# Minibinder design review: the Mov34/MPN/PAD-1 family protein from Bradyrhizobium

Target sequence: MQGLAAWISSPSLEKLRGDADRFYPNETGGVLTGYWADDANVVITAVMGAGPAAVHKRYSYKHDHVWEAAQIGLEYERSGRTNVYVGDWHTHPDALSGRLSGTDKRALRRVLLSRDARLSKVLMLVLFGRPQEWRADVRVAEFRRVSAWRWRRSLSIESARLQRYD

Starting minibinder: MLTKEEKFDSLSALVDFGYSVHVNQGLTLEEIIELLIELAEEEGIVIEKEKIIAIFGDPEKLAKIMSEHENEDDAFDYIVENYFLKN

All structures and changes in binding described here are computed predictions, and none was measured.

## D9F + E43R

The first candidate replaced the binder's D9 in helix 1 and E43 in helix 2, which formed salt bridges with target R152 and R106, respectively. It was expected to be a weaker binder than its parent, the starting design, and was dropped. No reliable pose emerged. Removing acids and placing an arginine near target R106 probably spoiled the charge match, though the swaps were not tested separately.

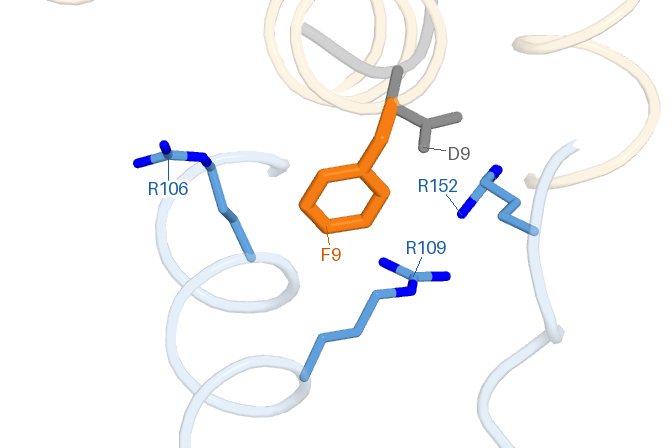
D9F near target R106, R109 and R152, with the old side chain in gray, the new one in orange and target residues in blue. Here and below, any dashes link polar atoms that lie close in one sampled model; some don't hold up in repeat predictions, and the text doesn't count them.

## Q25K + E43D

Binder Q25, in helix 1, lay against target Y59 and A95 and hydrogen-bonded to the P93 backbone, while binder E43 paired with target R106. With both swapped, the design was expected to be a far weaker binder, and the parent stayed. Its placement on the target was uncertain. Lysine may have fitted the glutamine's site poorly, and the shorter aspartate may have fallen short of the arginine.

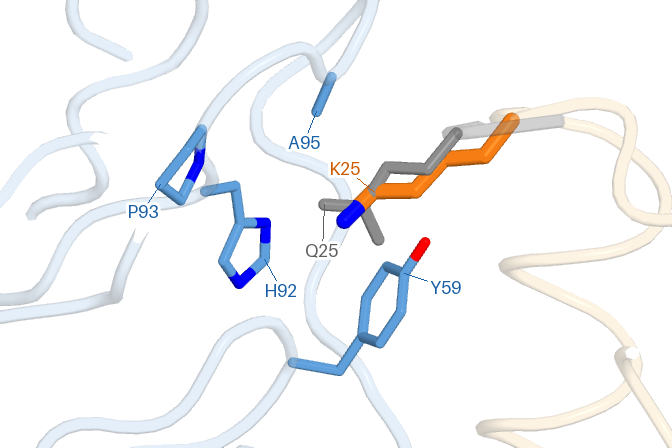
Q25K with target Y59, H92, P93 and A95.

## E43L + D77I

Hydrophobic side chains replaced binder E43, the partner of target R106, and binder D77 in helix 5, the partner of target R152. This candidate was expected to be a stronger binder and became the parent. Binder L43 now rested against target R106, I77 against target W149, and the unchanged L39 against target T103. Nonpolar contact apparently outweighed the lost salt bridges, although neither swap can take the credit alone.

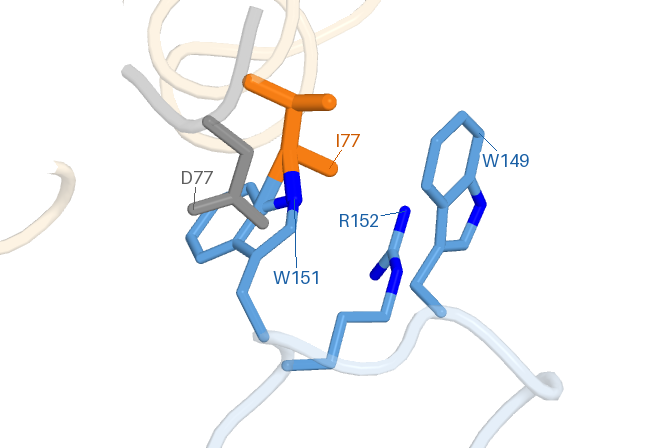
D77I with target W149, W151 and R152.

## D16E

Binder D16, in helix 1, formed salt bridges with target R99 and K105 and sat against G102. Lengthening it to glutamate was expected to give a much weaker binder, so D16 stayed. The new contacts could not be assigned reliably. Because the charge was unchanged, the result suggests that the carboxylate had to sit at a particular distance from the helix.

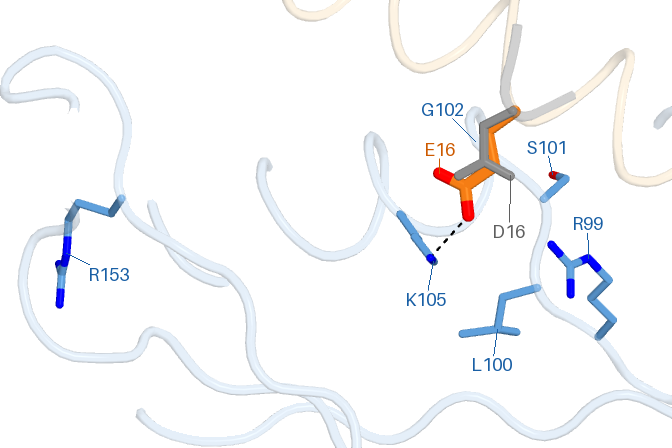
D16E with target R99, S101, G102 and K105.

## L27A

Binder L27, in the loop after helix 1, touched target Y59. Trimmed to alanine, the candidate was expected to be a stronger binder, and the swap was carried forward. A27 still touched the tyrosine, while binder V21 gained packing against it and binder E31 a hydrogen bond to it. Binder Q25 also recovered its starting bond to the target P93 backbone. The smaller side chain probably let its neighbours settle around the ring.

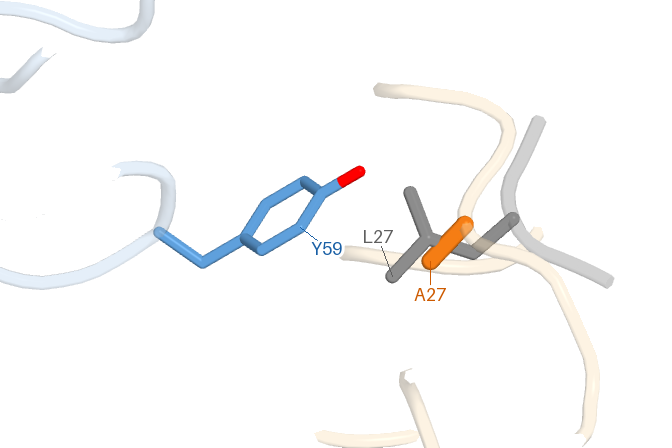
L27A beside target Y59.

## V21Y + D73E

In the parent, V21 of helix 1 leaned on target Y59, and D73 of helix 5 only grazed target K105. A far weaker binder was expected from this pair of swaps, and neither was kept. There was no dependable pose to inspect. A tyrosine at binder position 21 may have crowded the site around target Y59, but a cost from D73E cannot be excluded.

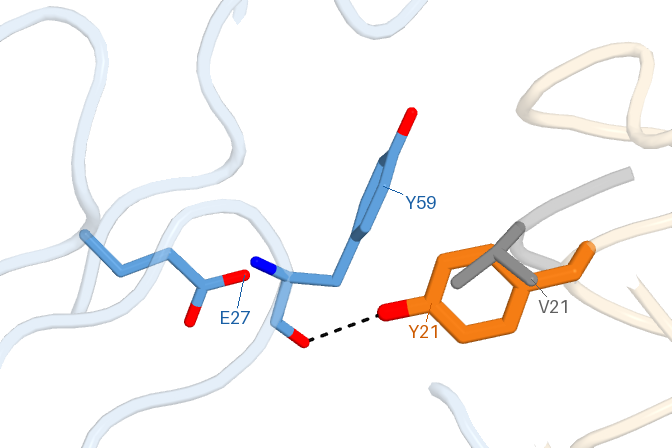
V21Y with target E27 and Y59.

## D16P

Proline replaced binder D16, which bridged target R99 and K105 and both touched G102 and hydrogen-bonded to its backbone. The candidate was expected to be a much weaker binder and was set aside. Its bound arrangement was unresolved. Proline offers no carboxylate and lacks the backbone NH that a helix uses, so it probably disturbed both the contacts and helix 1 itself.

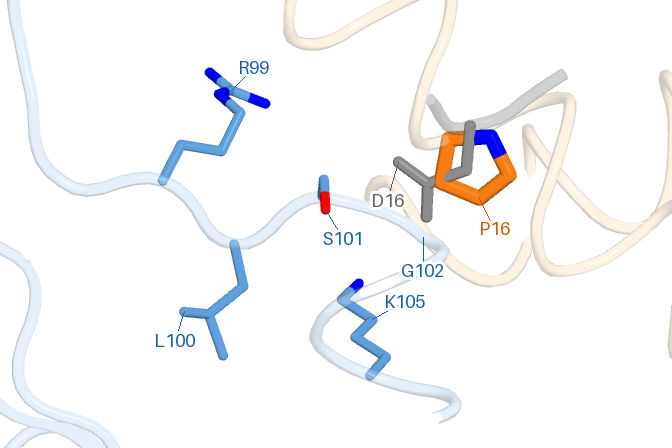
D16P with target R99, G102 and K105.

## D16N + S20W

These swaps neutralized binder D16, the partner of target R99 and K105, and enlarged binder S20, which hydrogen-bonded to target R99 and touched S101. Together they were expected to make a far weaker binder, leaving the parent in place. No trustworthy pose was obtained. Asparagine cannot form salt bridges, and tryptophan may have been too large for the serine's space; either could explain the loss.

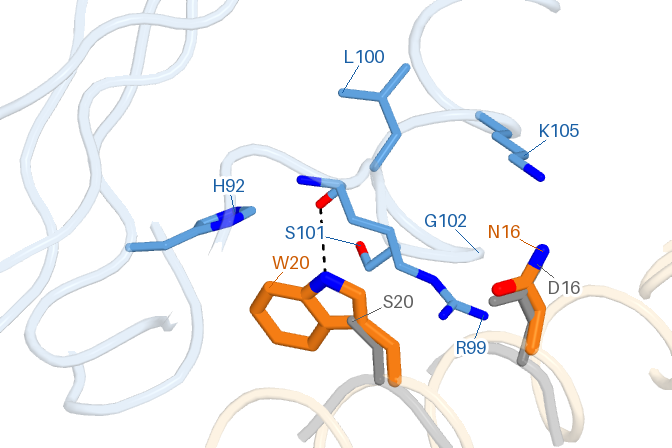
D16N + S20W with target R99, S101, G102 and K105.

## N24P + E68A

Binder N24, late in helix 1, made a backbone-to-backbone hydrogen bond with target L96, with further bonds to the L96 and S97 backbones and the S97 side chain. Binder E68, in helix 4, had no lasting target contact. The double swap was expected to be a much weaker binder and was discarded. It could not be placed with confidence. Proline seems the likelier cause, since it removes the side-chain amide and constrains the backbone, but it was not tested alone.

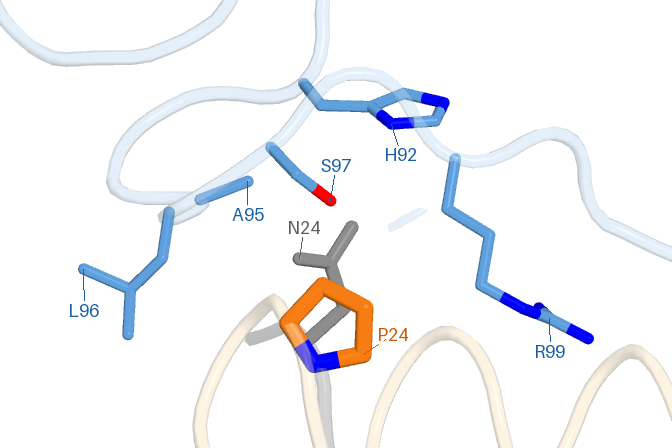
N24P with target A95, L96 and S97.

## D16Q + Y19D

Both swaps lay in helix 1, where binder D16 paired with target R99 and K105 and binder Y19 lay along target R99. The result was expected to be a far weaker binder, and the parent was retained. Q16 touched target G102 and hydrogen-bonded to K105, while D19 formed a salt bridge with target R99. Binder S20 lost its bond to that arginine. An acid at position 19 apparently could not make up for the missing charge at 16 and the lost aromatic packing.

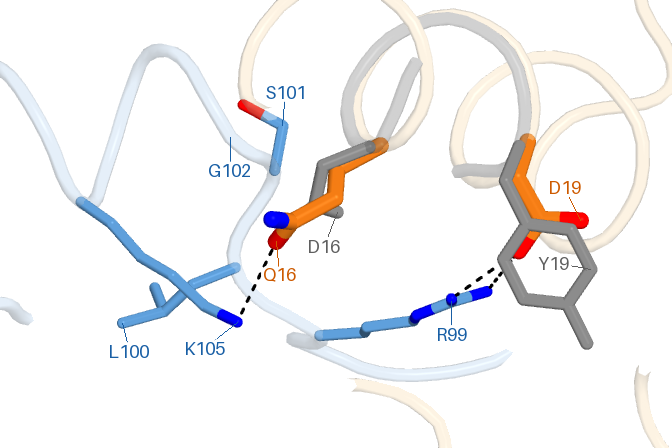
D16Q + Y19D with target R99, G102 and K105.

## S10I + F17D

On helix 1, binder S10 brushed target R106, and binder F17 rested on target T103. This candidate was expected to be a stronger binder and took over as parent. I10 still hardly reached the arginine. D17 kept the packing and added hydrogen bonds to target S101 and T103 and to the G102 and T103 backbones. Binder E5, D9 and L39 lost their respective interactions with target W151, R152 and T103.

Aspartate is well suited to accepting bonds from hydroxyls and from backbone NH groups at the start of a helix. That plausibly explains the gain, although F17D was not isolated.

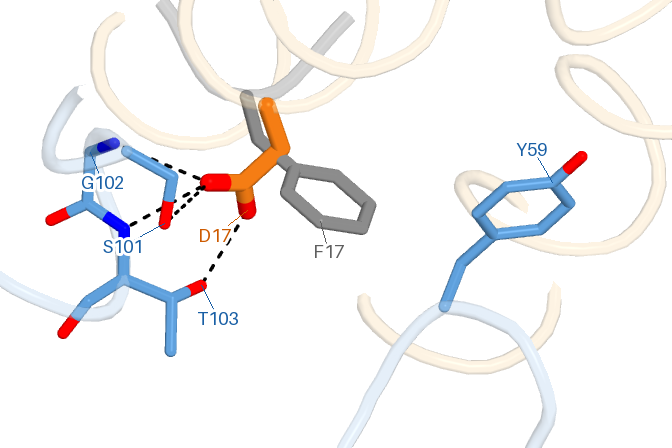
F17D with target S101, G102 and T103.

## A27W

Tryptophan replaced the binder's loop residue A27, which touched target Y59. A much weaker binder was expected, so alanine stayed. W27 reached target R58 and Y59, but binder E31 lost its hydrogen bond and packing with the tyrosine, and binder D16 lost contact with target S101. Gains by binder E5 and F8 at target W151, and by binder D9 at target R152, did not compensate. As with leucine, bulk here probably kept neighbouring residues from fitting around the tyrosine.

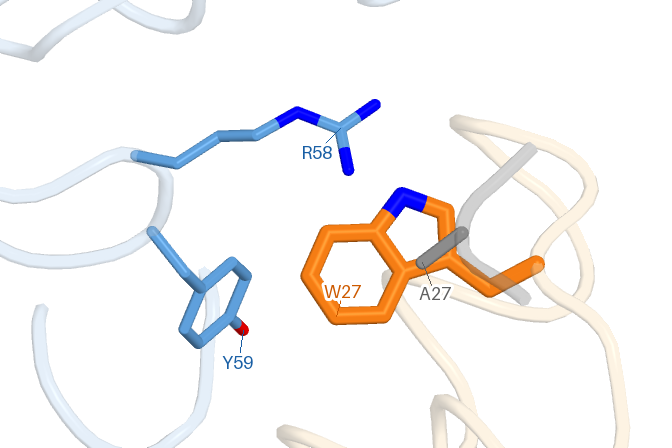
A27W with target R58 and Y59.

## D9E

Binder D9, which in this parent formed a salt bridge with target R106, was lengthened to glutamate. The candidate was expected to bind about as well as the parent and was not adopted. E9 paired with target R152 instead, suggesting that either arginine could serve as a partner for this acid.

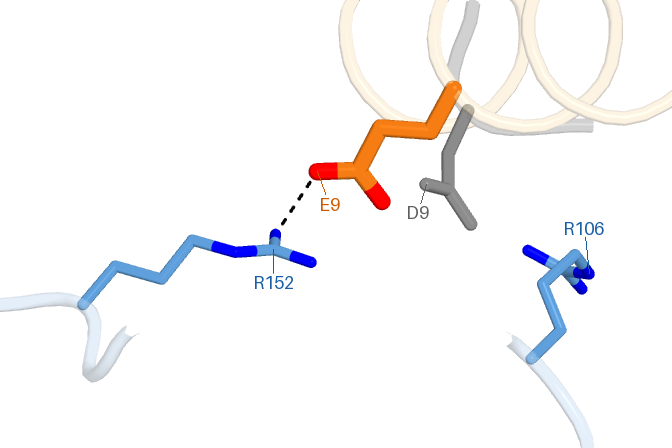
D9E with target R106 and R152.

## D17T + Q25S

Binder D17 hydrogen-bonded to target S101, G102 and T103, while binder Q25 contacted target Y59, A95 and the P93 backbone. Expected binding was essentially unchanged by the swaps, and the parent stood. T17 kept the bonds to target G102 and T103 and lay against S101, whereas S25 touched only target Y59. Binder A13, D16 and Y19 lost packing with target R106, S101 and R99, respectively. A small hydrogen-bonding residue may suffice at 17, though the contacts do not explain why the losses cost so little.

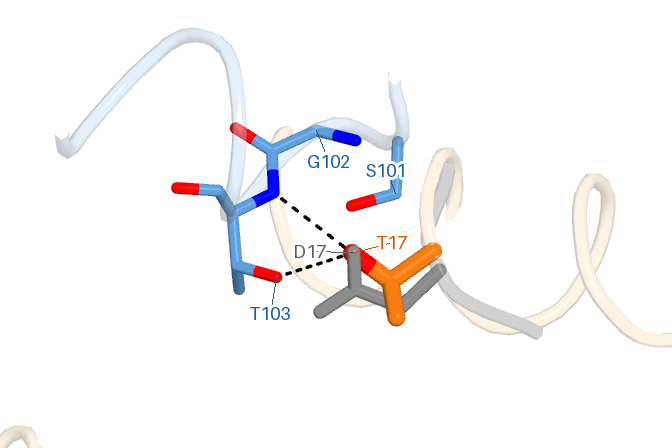
D17T with target S101, G102 and T103.

## I10W + L39T

Binder I10 made only glancing contact with target R106, as did binder L39, in helix 2, with target T103. Swapping both was expected to give a comparable binder, and neither change was carried forward. W10 lay against the arginine, T39 remained marginal, and binder D9 gained a salt bridge with target R152. These positions were probably peripheral, unless the effects cancelled.

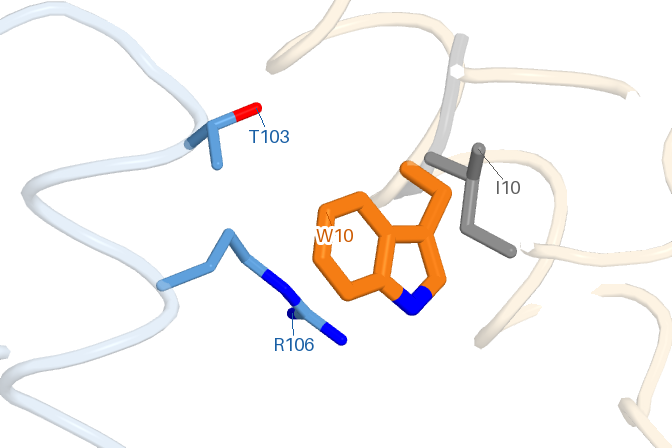
I10W with target T103 and R106.

## V21L

Binder V21, lying against target Y59, became leucine. The candidate was expected to be neither a stronger nor a weaker binder, so valine remained. L21 kept the tyrosine contact. Binder D9 gained a salt bridge with target R152 and binder D17 packing with target G102, while binder D16 and Q25 lost their bonds to the target G102 and P93 backbones. The site seemed to absorb a modest increase in size by trading contacts.

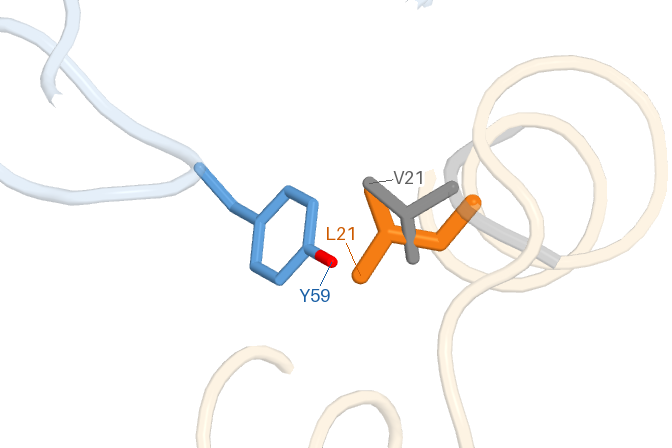
V21L beside target Y59.

## G57L

Leucine replaced binder G57, a helix 3 residue with no persistent target contact. An equivalent binder was expected, and the parent was kept. L57 likewise formed no stable contact. Binder E5 and D9 picked up target W151 and R152, respectively, but those interactions had come and gone without tracking the outcomes.

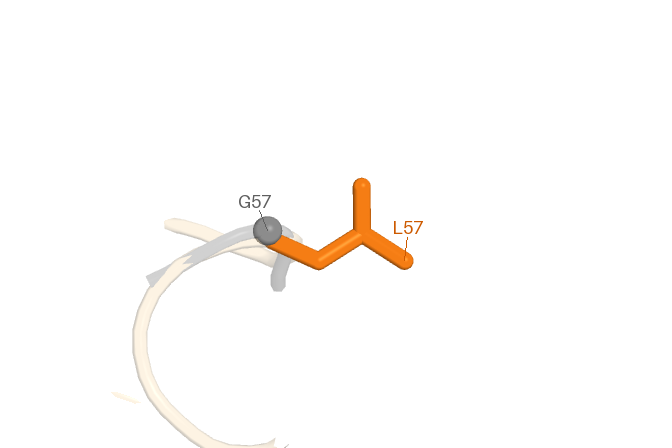
G57L, with no target residue near enough to be drawn.

## S10I + F17D + L27A + E43L + D77I

The best design overall carried these five swaps. It was expected to be a far stronger binder than the starting design, and its interface was predicted with confidence.

Final sequence: MLTKEEKFDILSALVDDGYSVHVNQGATLEEIIELLIELAEELGIVIEKEKIIAIFGDPEKLAKIMSEHENEDDAFIYIVENYFLKN

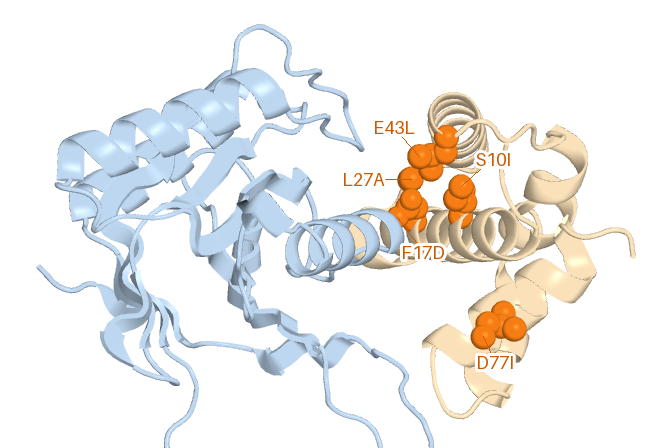
The final complex, with the target in pale blue, the binder in pale orange and the side chains that differ from the start as orange spheres.

## What this target wants from a binder

The predictions favored an interface carried by helix 1, with short polar side chains facing the target stretch from R99 to R106. Binder position 16 called for aspartate, bridging target R99 and K105: every candidate that replaced it was expected to be a far weaker binder, even with glutamate. Position 17 suited a small hydrogen-bonding residue, aspartate or apparently threonine, against target G102 and T103. Binder Y19, S20 and E72 surrounded target R99, and the binder's N24 held target L96 and S97 through hydrogen bonds.

Around target Y59, the predictions favored alanine at binder position 27 and valine or leucine at 21, leaving room for binder Q25, E31 and L35 to meet the ring. Nearby, binder E38 paired with target K57. Hydrophobic residues at binder positions 43 and 77 were favored as a pair, although neither remained a steady contact in the final design. Binder positions 9, 10, 39 and 57 tolerated some change.

The predictions argued against changing binder D16 and against bulk at 27. With less certainty, because the swaps came in pairs, they also disfavored large aromatics at 20 or 21, proline at 24, and positive charges at 25 or 43 facing this already basic surface.